The starting design was an 85-residue helical minibinder, modelled with two of its helices lying against the quinol monooxygenase YgiN from Niveibacterium.

Target sequence: MSKPPIHVITLAEVVPQHEAEVVRVLRQVAELTRQEEGCLRYDLYRDSGTPMRINTIEVWADEASLNRHMNAPHVKTAIMALIGKLAGIPQFRVLQAIDEFEVS

Starting design: MSEAEKELDEKIKKIVKFFKKAMEFFVEEAEKVEDEWGMKLYALYFQVFIDFVEALVEPSEEDLRYYRMALRLRRRLMRRLRRAQ

The predicted pose of the binder on its target:
Amino acid sequence: MSKPPIHVITLAEVVPQHEAEVVRVLRQVAELTRQEEGCLRYDLYRDSGTPMRINTIEVWADEASLNRHMNAPHVKTAIMALIGKLAGIPQFRVLQAIDEFEVS
Amino acid sequence: MSEAEKELDEKIKKIVKFFKKAMEFFVEEAEKVEDEWGMKLYALYFQVFIDFVEALVEPSEEDLRYYRMALRLRRRLMRRLRRAQ
């Protein structure tokens, strides 16, 4: 039986003075990430209830795909570009679906 | 050193300065983290810092103290990750 995809949510709080630059960098990361083999979804959201919190919703085909992503040059470049521009350490949550979902 | 090289080095110094301010949080959270993916995230952050200090032309003694700490802590995380697998 095939393993289910891996679902990920990240949470980053943005220093308000740097919002435009953070969003610009994250859009560039998302564009490159969507081109990675095994990236099934990578979308950016602004949290409606918490000011200056930006989230990702991600789906990865398998652990190997997510490991490759975490070691990708564009991810390391984003860490470099954003250090000091986030209000806290980004959170990274790997999720298990309660029900099986179709990934379109 | 060329003007371009001086400009790059100054940018790297600024990045290292910001990382050093964040390092106490990274160390504290890295010691608490129990899940494999969280350990990988902190190991990645430590590696990025290590790379930037190694790129400095003349790292300060303070830079080198944090560098050695980052090397040690990343090595601990990698050891924990190997045991978890």

The binder's second helix supplied most of the interface. At one end, its Trp37 sat between a target helix and strand, and further along, Leu41, Leu44, Tyr45, Val48 and Phe52 covered a largely nonpolar surface including the target's Met70, Ile79 and Met80. From the first helix, Ile15 reached target Met80, while Phe19 and Phe26 met target Ile83. All structures and outcomes here were computed, and none was confirmed by experiment.

## Step 1: Position 37

Once tryptophan 37 was changed to lysine, the binder was predicted to bind far more loosely. The tryptophan had touched the target's Glu63, Leu66, Asn67, Met70, Phe92 and Val94, whereas the variant could not be placed reliably. A slim, charged chain probably cannot fill the space of that broad ring, and tryptophan stayed.

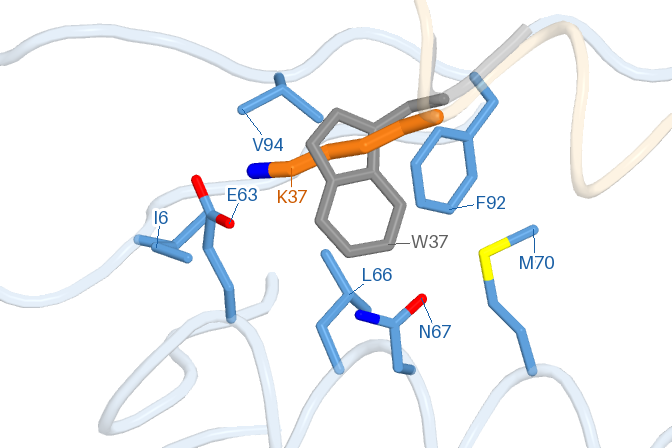
Tryptophan 37 (gray) to lysine (orange), overlaid on the earlier pose, with target residues including Leu66, Met70 and Phe92 in blue. Throughout, dashed lines are the polar contacts of just the one model drawn; some don't hold up in repeat predictions, and the text doesn't count them.

## Step 2: Positions 18, 19, 44 and 52

With phenylalanine 18 to glutamine, phenylalanine 19 to valine, leucine 44 to glutamate and phenylalanine 52 to tryptophan, the target was expected to be held far more weakly. No dependable pose emerged, and the set was dropped. Putting a charge where Leu44 had met target Lys76 and Ile79 may have cost nonpolar packing, though the four effects cannot be separated.

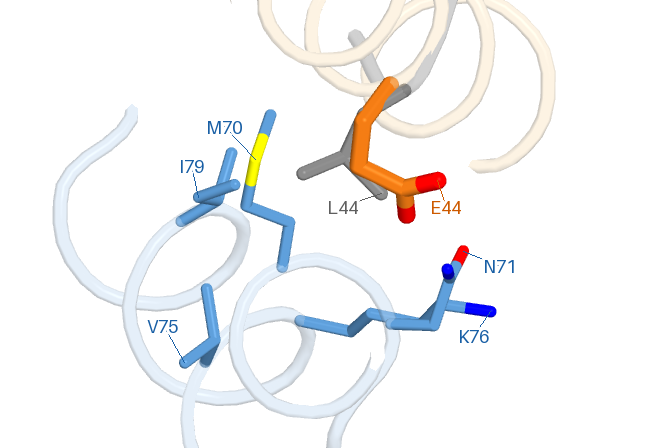
Leucine 44 to glutamate, near target Met70, Lys76 and Ile79.

## Step 3: Position 19

Against the current lead, still the starting design, phenylalanine 19 to glutamate lost on predicted binding. The ring had rested on target Ile83, and without it the binder's position became uncertain. A carboxylate is costly to shield from water, which may make it a poor neighbour for isoleucine.

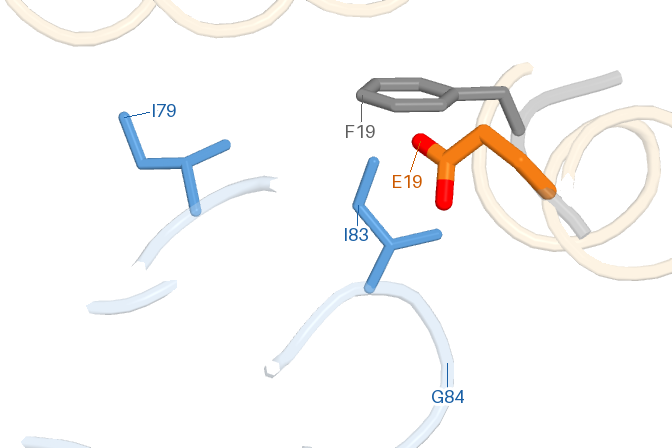
Phenylalanine 19 to glutamate, beside target Ile79, Ile83 and Gly84.

## Step 4: Position 38

In the glycine 38 to glutamine variant, predicted recognition of the target was greatly improved. Glycine had made no steady contact, but glutamine hydrogen-bonded to the backbone of target Pro90 and Phe92 and lay against Gln91 and Phe92. Its amide probably satisfied exposed backbone groups, and glutamine also suits a helix better than glycine does. Contacts along the binder's first helix shifted too, with Ala22 replacing Phe26 against target Ile89. This variant became the current lead.

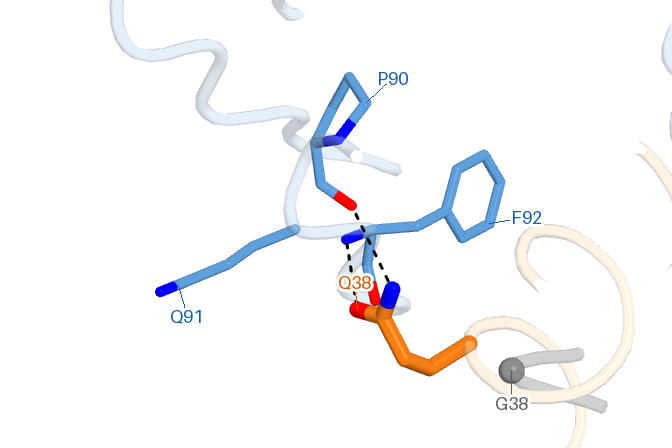
Glycine 38 to glutamine, with target Pro90, Gln91 and Phe92.

## Step 5: Position 40

When lysine 40 to arginine was introduced, modelled binding stayed about the same. Lysine's hydrogen bond to target Asn67 gave way to arginine packing against Met70, suggesting either an even trade or a bond of little weight. The lead kept lysine.

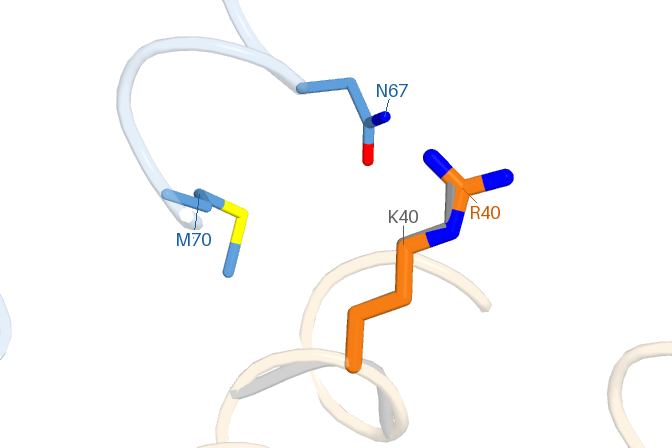
Lysine 40 to arginine, near target Asn67 and Met70.

## Step 6: Positions 41, 42, 48 and 52

Together, leucine 41 to serine, tyrosine 42 to isoleucine, valine 48 to lysine and phenylalanine 52 to tyrosine made predicted binding much weaker. Leu41 had covered target Met70, Ile89 and Pro90, and Val48 had covered Ile79 and Met80. The variant had no trustworthy placement, plausibly because this greasy face had become more polar, and it was set aside.

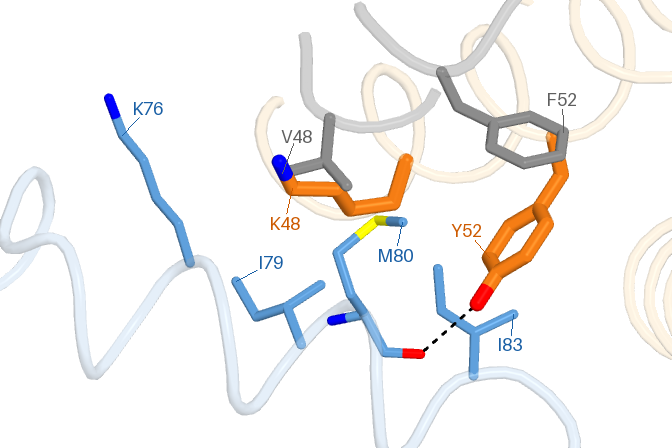
Valine 48 to lysine and phenylalanine 52 to tyrosine, with target Lys76, Ile79, Met80 and Ile83.

## Step 7: Position 52

Once phenylalanine 52 was changed to leucine, the binder was predicted to bind far more tightly. Both side chains touched target Met80, so that contact alone does not explain the gain. The smaller leucine may have let the helices settle differently: binder Ile15, Phe19 and Ala22 picked up target Met80, Ile79 and Ile83 respectively, while some other first-helix contacts disappeared. Leucine joined Gln38 in the current lead.

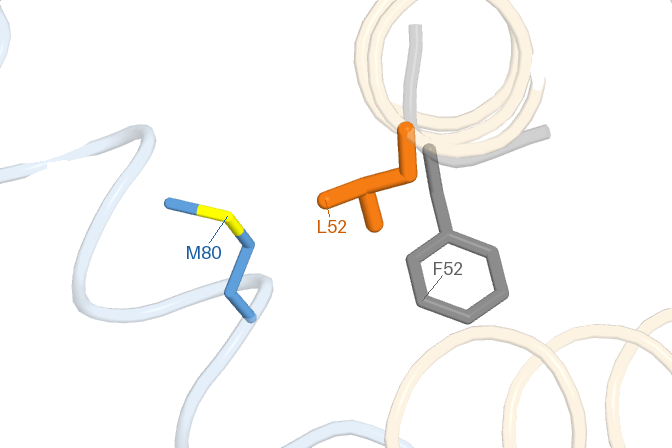
Phenylalanine 52 to leucine, beside target Met80.

## Step 8: Positions 22, 45, 48 and 52

With alanine 22 to tyrosine, tyrosine 45 to isoleucine, valine 48 to lysine and leucine 52 to glutamine, the expected hold on the target was far weaker. Tyr45 had spanned target Ile79, Ile83, Ile89 and Pro90, while Val48 and Leu52 had shared Met80. Losing the ring, adding polar groups or crowding position 22 could each explain why no clear pose remained. None was kept.

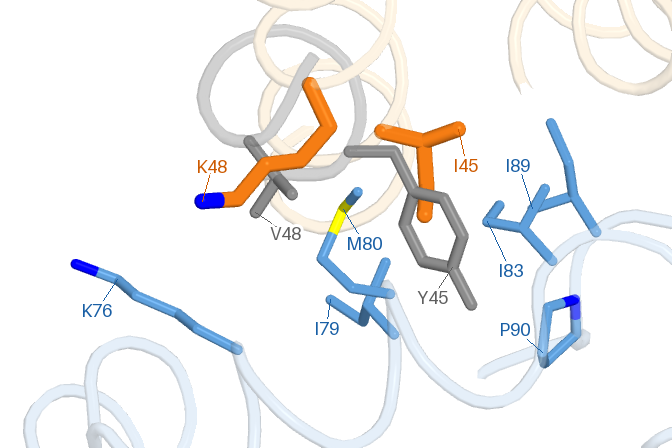
Tyrosine 45 to isoleucine and valine 48 to lysine, with target residues including Ile79, Met80 and Pro90.

## Step 9: Position 36

Against the current lead, glutamate 36 to lysine roughly tied on computed binding. Glutamate had lacked a steady partner, whereas lysine formed a salt bridge with target Glu63. Exposed ion pairs compete with water, which may be why this one brought no clear benefit. Glutamate was retained.

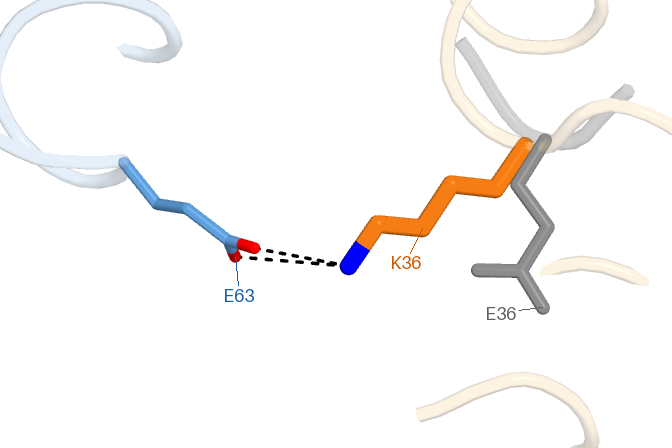
Glutamate 36 to lysine, with target Glu63.

## Step 10: Position 19

In the phenylalanine 19 to histidine variant, predicted recognition was much poorer than in the current lead. Phenylalanine had reached target Ile79 and Ile83, but the smaller, more polar histidine touched only Ile83. Taken with the glutamate result, this suggested a need for a hydrophobic side chain, and phenylalanine stayed.

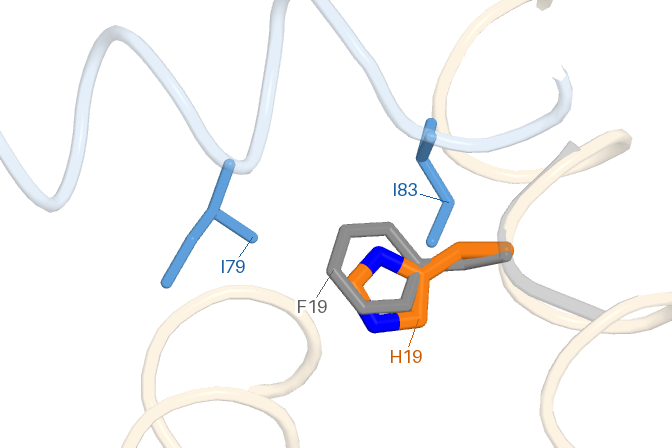
Phenylalanine 19 to histidine, next to target Ile79 and Ile83.

## Step 11: Positions 18, 38, 41 and 42

When phenylalanine 18 to tyrosine, glutamine 38 to phenylalanine, leucine 41 to isoleucine and tyrosine 42 to phenylalanine were introduced, modelled binding weakened sharply. The variant found no convincing position and was discarded. Phenylalanine cannot make Gln38's hydrogen bonds to the target backbone, a plausible cause, though altered branching at position 41, against target Met70, Ile89 and Pro90, could also have mattered.

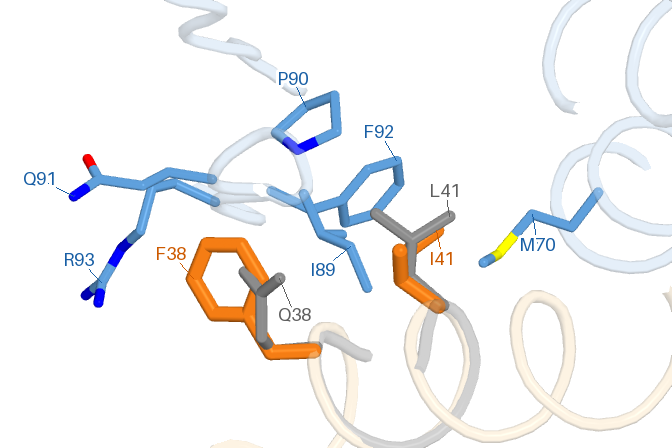
Glutamine 38 to phenylalanine and leucine 41 to isoleucine, overlaid on the earlier pose, near target Met70, Pro90 and Phe92.

## Step 12: Positions 26, 35, 37 and 52

Phenylalanine 26 to methionine, aspartate 35 to methionine, tryptophan 37 to lysine and leucine 52 to tyrosine made predicted binding far weaker. Phe26 had touched target Ile89, Leu52 had met Met80, and Asp35, in a binder loop, had only grazed Phe92. The new pose was unresolved, and the lead stood. Lysine at 37 had been damaging alone and may have sufficed here, leaving the other three hard to judge.

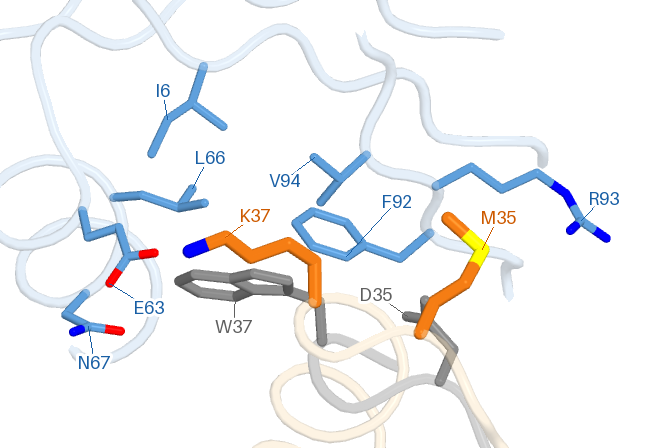
Tryptophan 37 to lysine and aspartate 35 to methionine, with target residues including Glu63, Leu66 and Phe92.

## Step 13: Positions 18, 24, 25 and 84

Once phenylalanine 18 to lysine, glutamate 24 to aspartate, phenylalanine 25 to lysine and alanine 84 to leucine were in place, the binder was predicted to bind more tightly. Lys18 kept the ring's contact with target Ile83, although it brought a like charge near target Lys85. Position 25, previously without a steady partner, gained a hydrogen bond to the backbone of target Ala87, while binder positions 24 and 84 made no lasting contact before or after. The new bond may have helped, but it was never tested alone. All four replacements were carried forward.

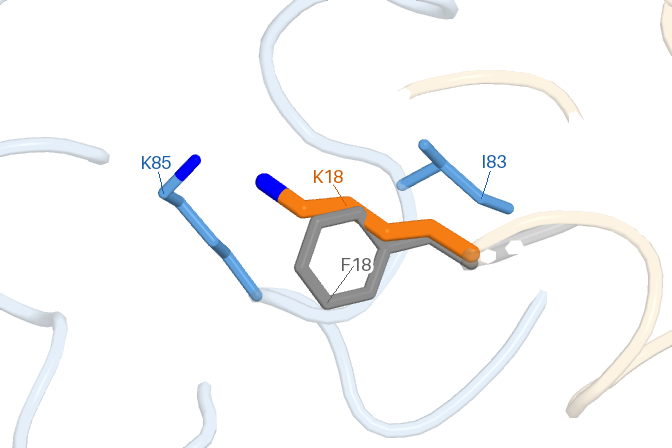
Phenylalanine 18 to lysine, with target Ile83 and Lys85.

## Step 14: Position 18

With lysine 18 to isoleucine, the target was expected to be held about equally tightly. Isoleucine still touched target Ile83 and removed the positive charge near Lys85. Any repulsion had probably been mild, since flexible lysines can turn their tips toward water. Lys18 remained.

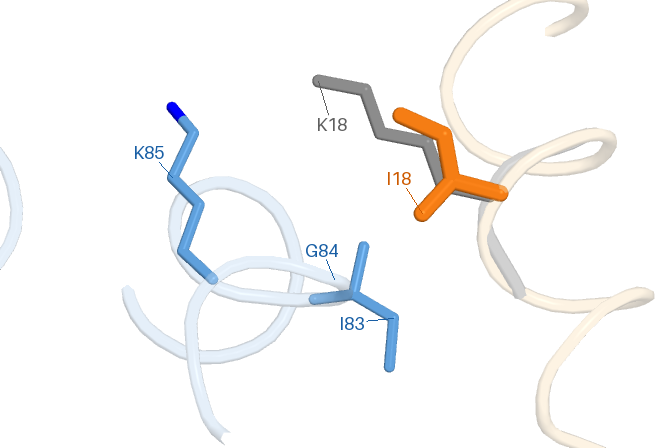
Lysine 18 to isoleucine, near target Ile83, Gly84 and Lys85.

## Step 15: Position 48

Against the current lead, valine 48 to proline lost heavily on predicted binding. Valine had touched target Lys76, Ile79 and Met80, and proline kept only Met80. The binder also lost Ile15's contact with Met80 and Lys25's bond to the target backbone. Proline lacks the amide hydrogen a helix relies on, so it may have distorted the second helix. Valine stayed.

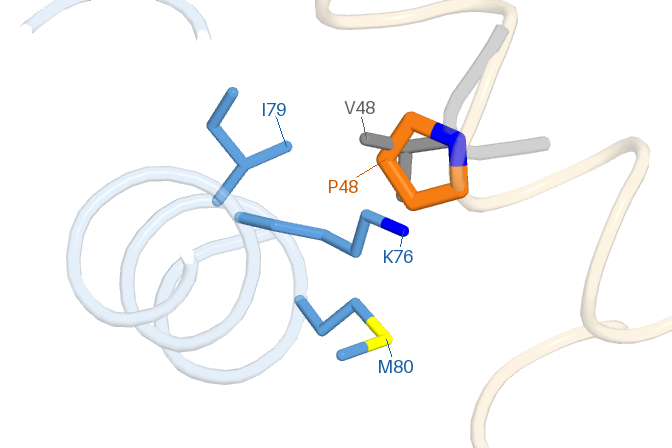
Valine 48 to proline, with target Lys76, Ile79 and Met80.

## Step 16: Position 42

In the tyrosine 42 to phenylalanine variant, computed recognition was about equal to that of the current lead. Either ring lay against target Ile89, suggesting that the hydroxyl contributed little. The lead kept tyrosine.

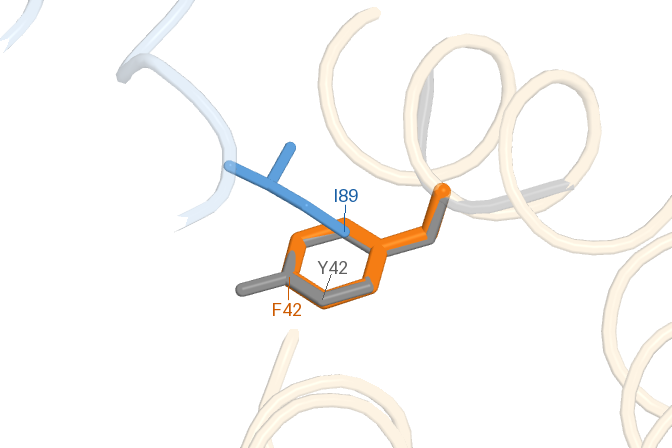
Tyrosine 42 to phenylalanine, beside target Ile89.

## The best design and what the target favors

The best design came from step 13 and was predicted to bind far better than the start. It combined Gln38 and Leu52 with Lys18, Asp24, Lys25 and Leu84.

Final design: MSEAEKELDEKIKKIVKKFKKAMDKFVEEAEKVEDEWQMKLYALYFQVFIDLVEALVEPSEEDLRYYRMALRLRRRLMRRLRRLQ

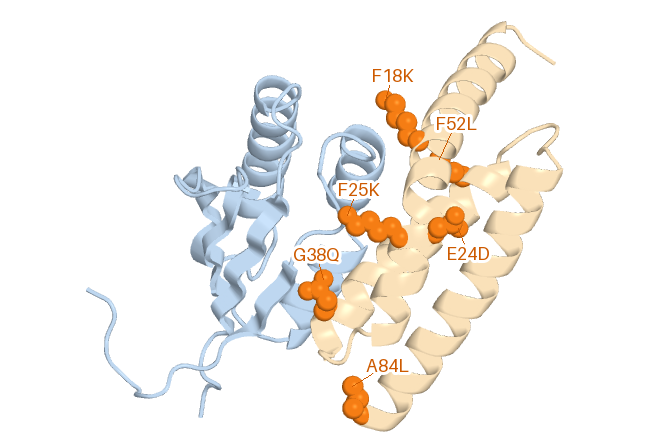
The final complex, with the target in pale blue, the binder in pale orange and side chains that differ from the start as orange spheres.

The predictions favored a continuous hydrophobic face with well-placed hydrogen bonds to the target's backbone. Single replacements supported a broad aromatic ring at binder position 37, against target Leu66, Met70 and Phe92, and glutamine at 38, reaching the backbone of target Pro90 and Phe92. They also favored a nonpolar ring at 19 against target Ile83, valine over proline at 48, and leucine over phenylalanine at 52 beside target Met80. The binder's Leu41, Leu44 and Tyr45 completed that face, and Lys25 added a backbone bond, though these positions were changed only in groups.

Binder positions 18, 36, 40 and 42 tolerated the single replacements tried, and neither adding a salt bridge nor removing a like-charge pairing clearly improved predicted binding. What the predictions disfavored was trading Trp37 for lysine, putting charged or polar side chains into the hydrophobic face, and placing proline in the helix that carried most of the interface.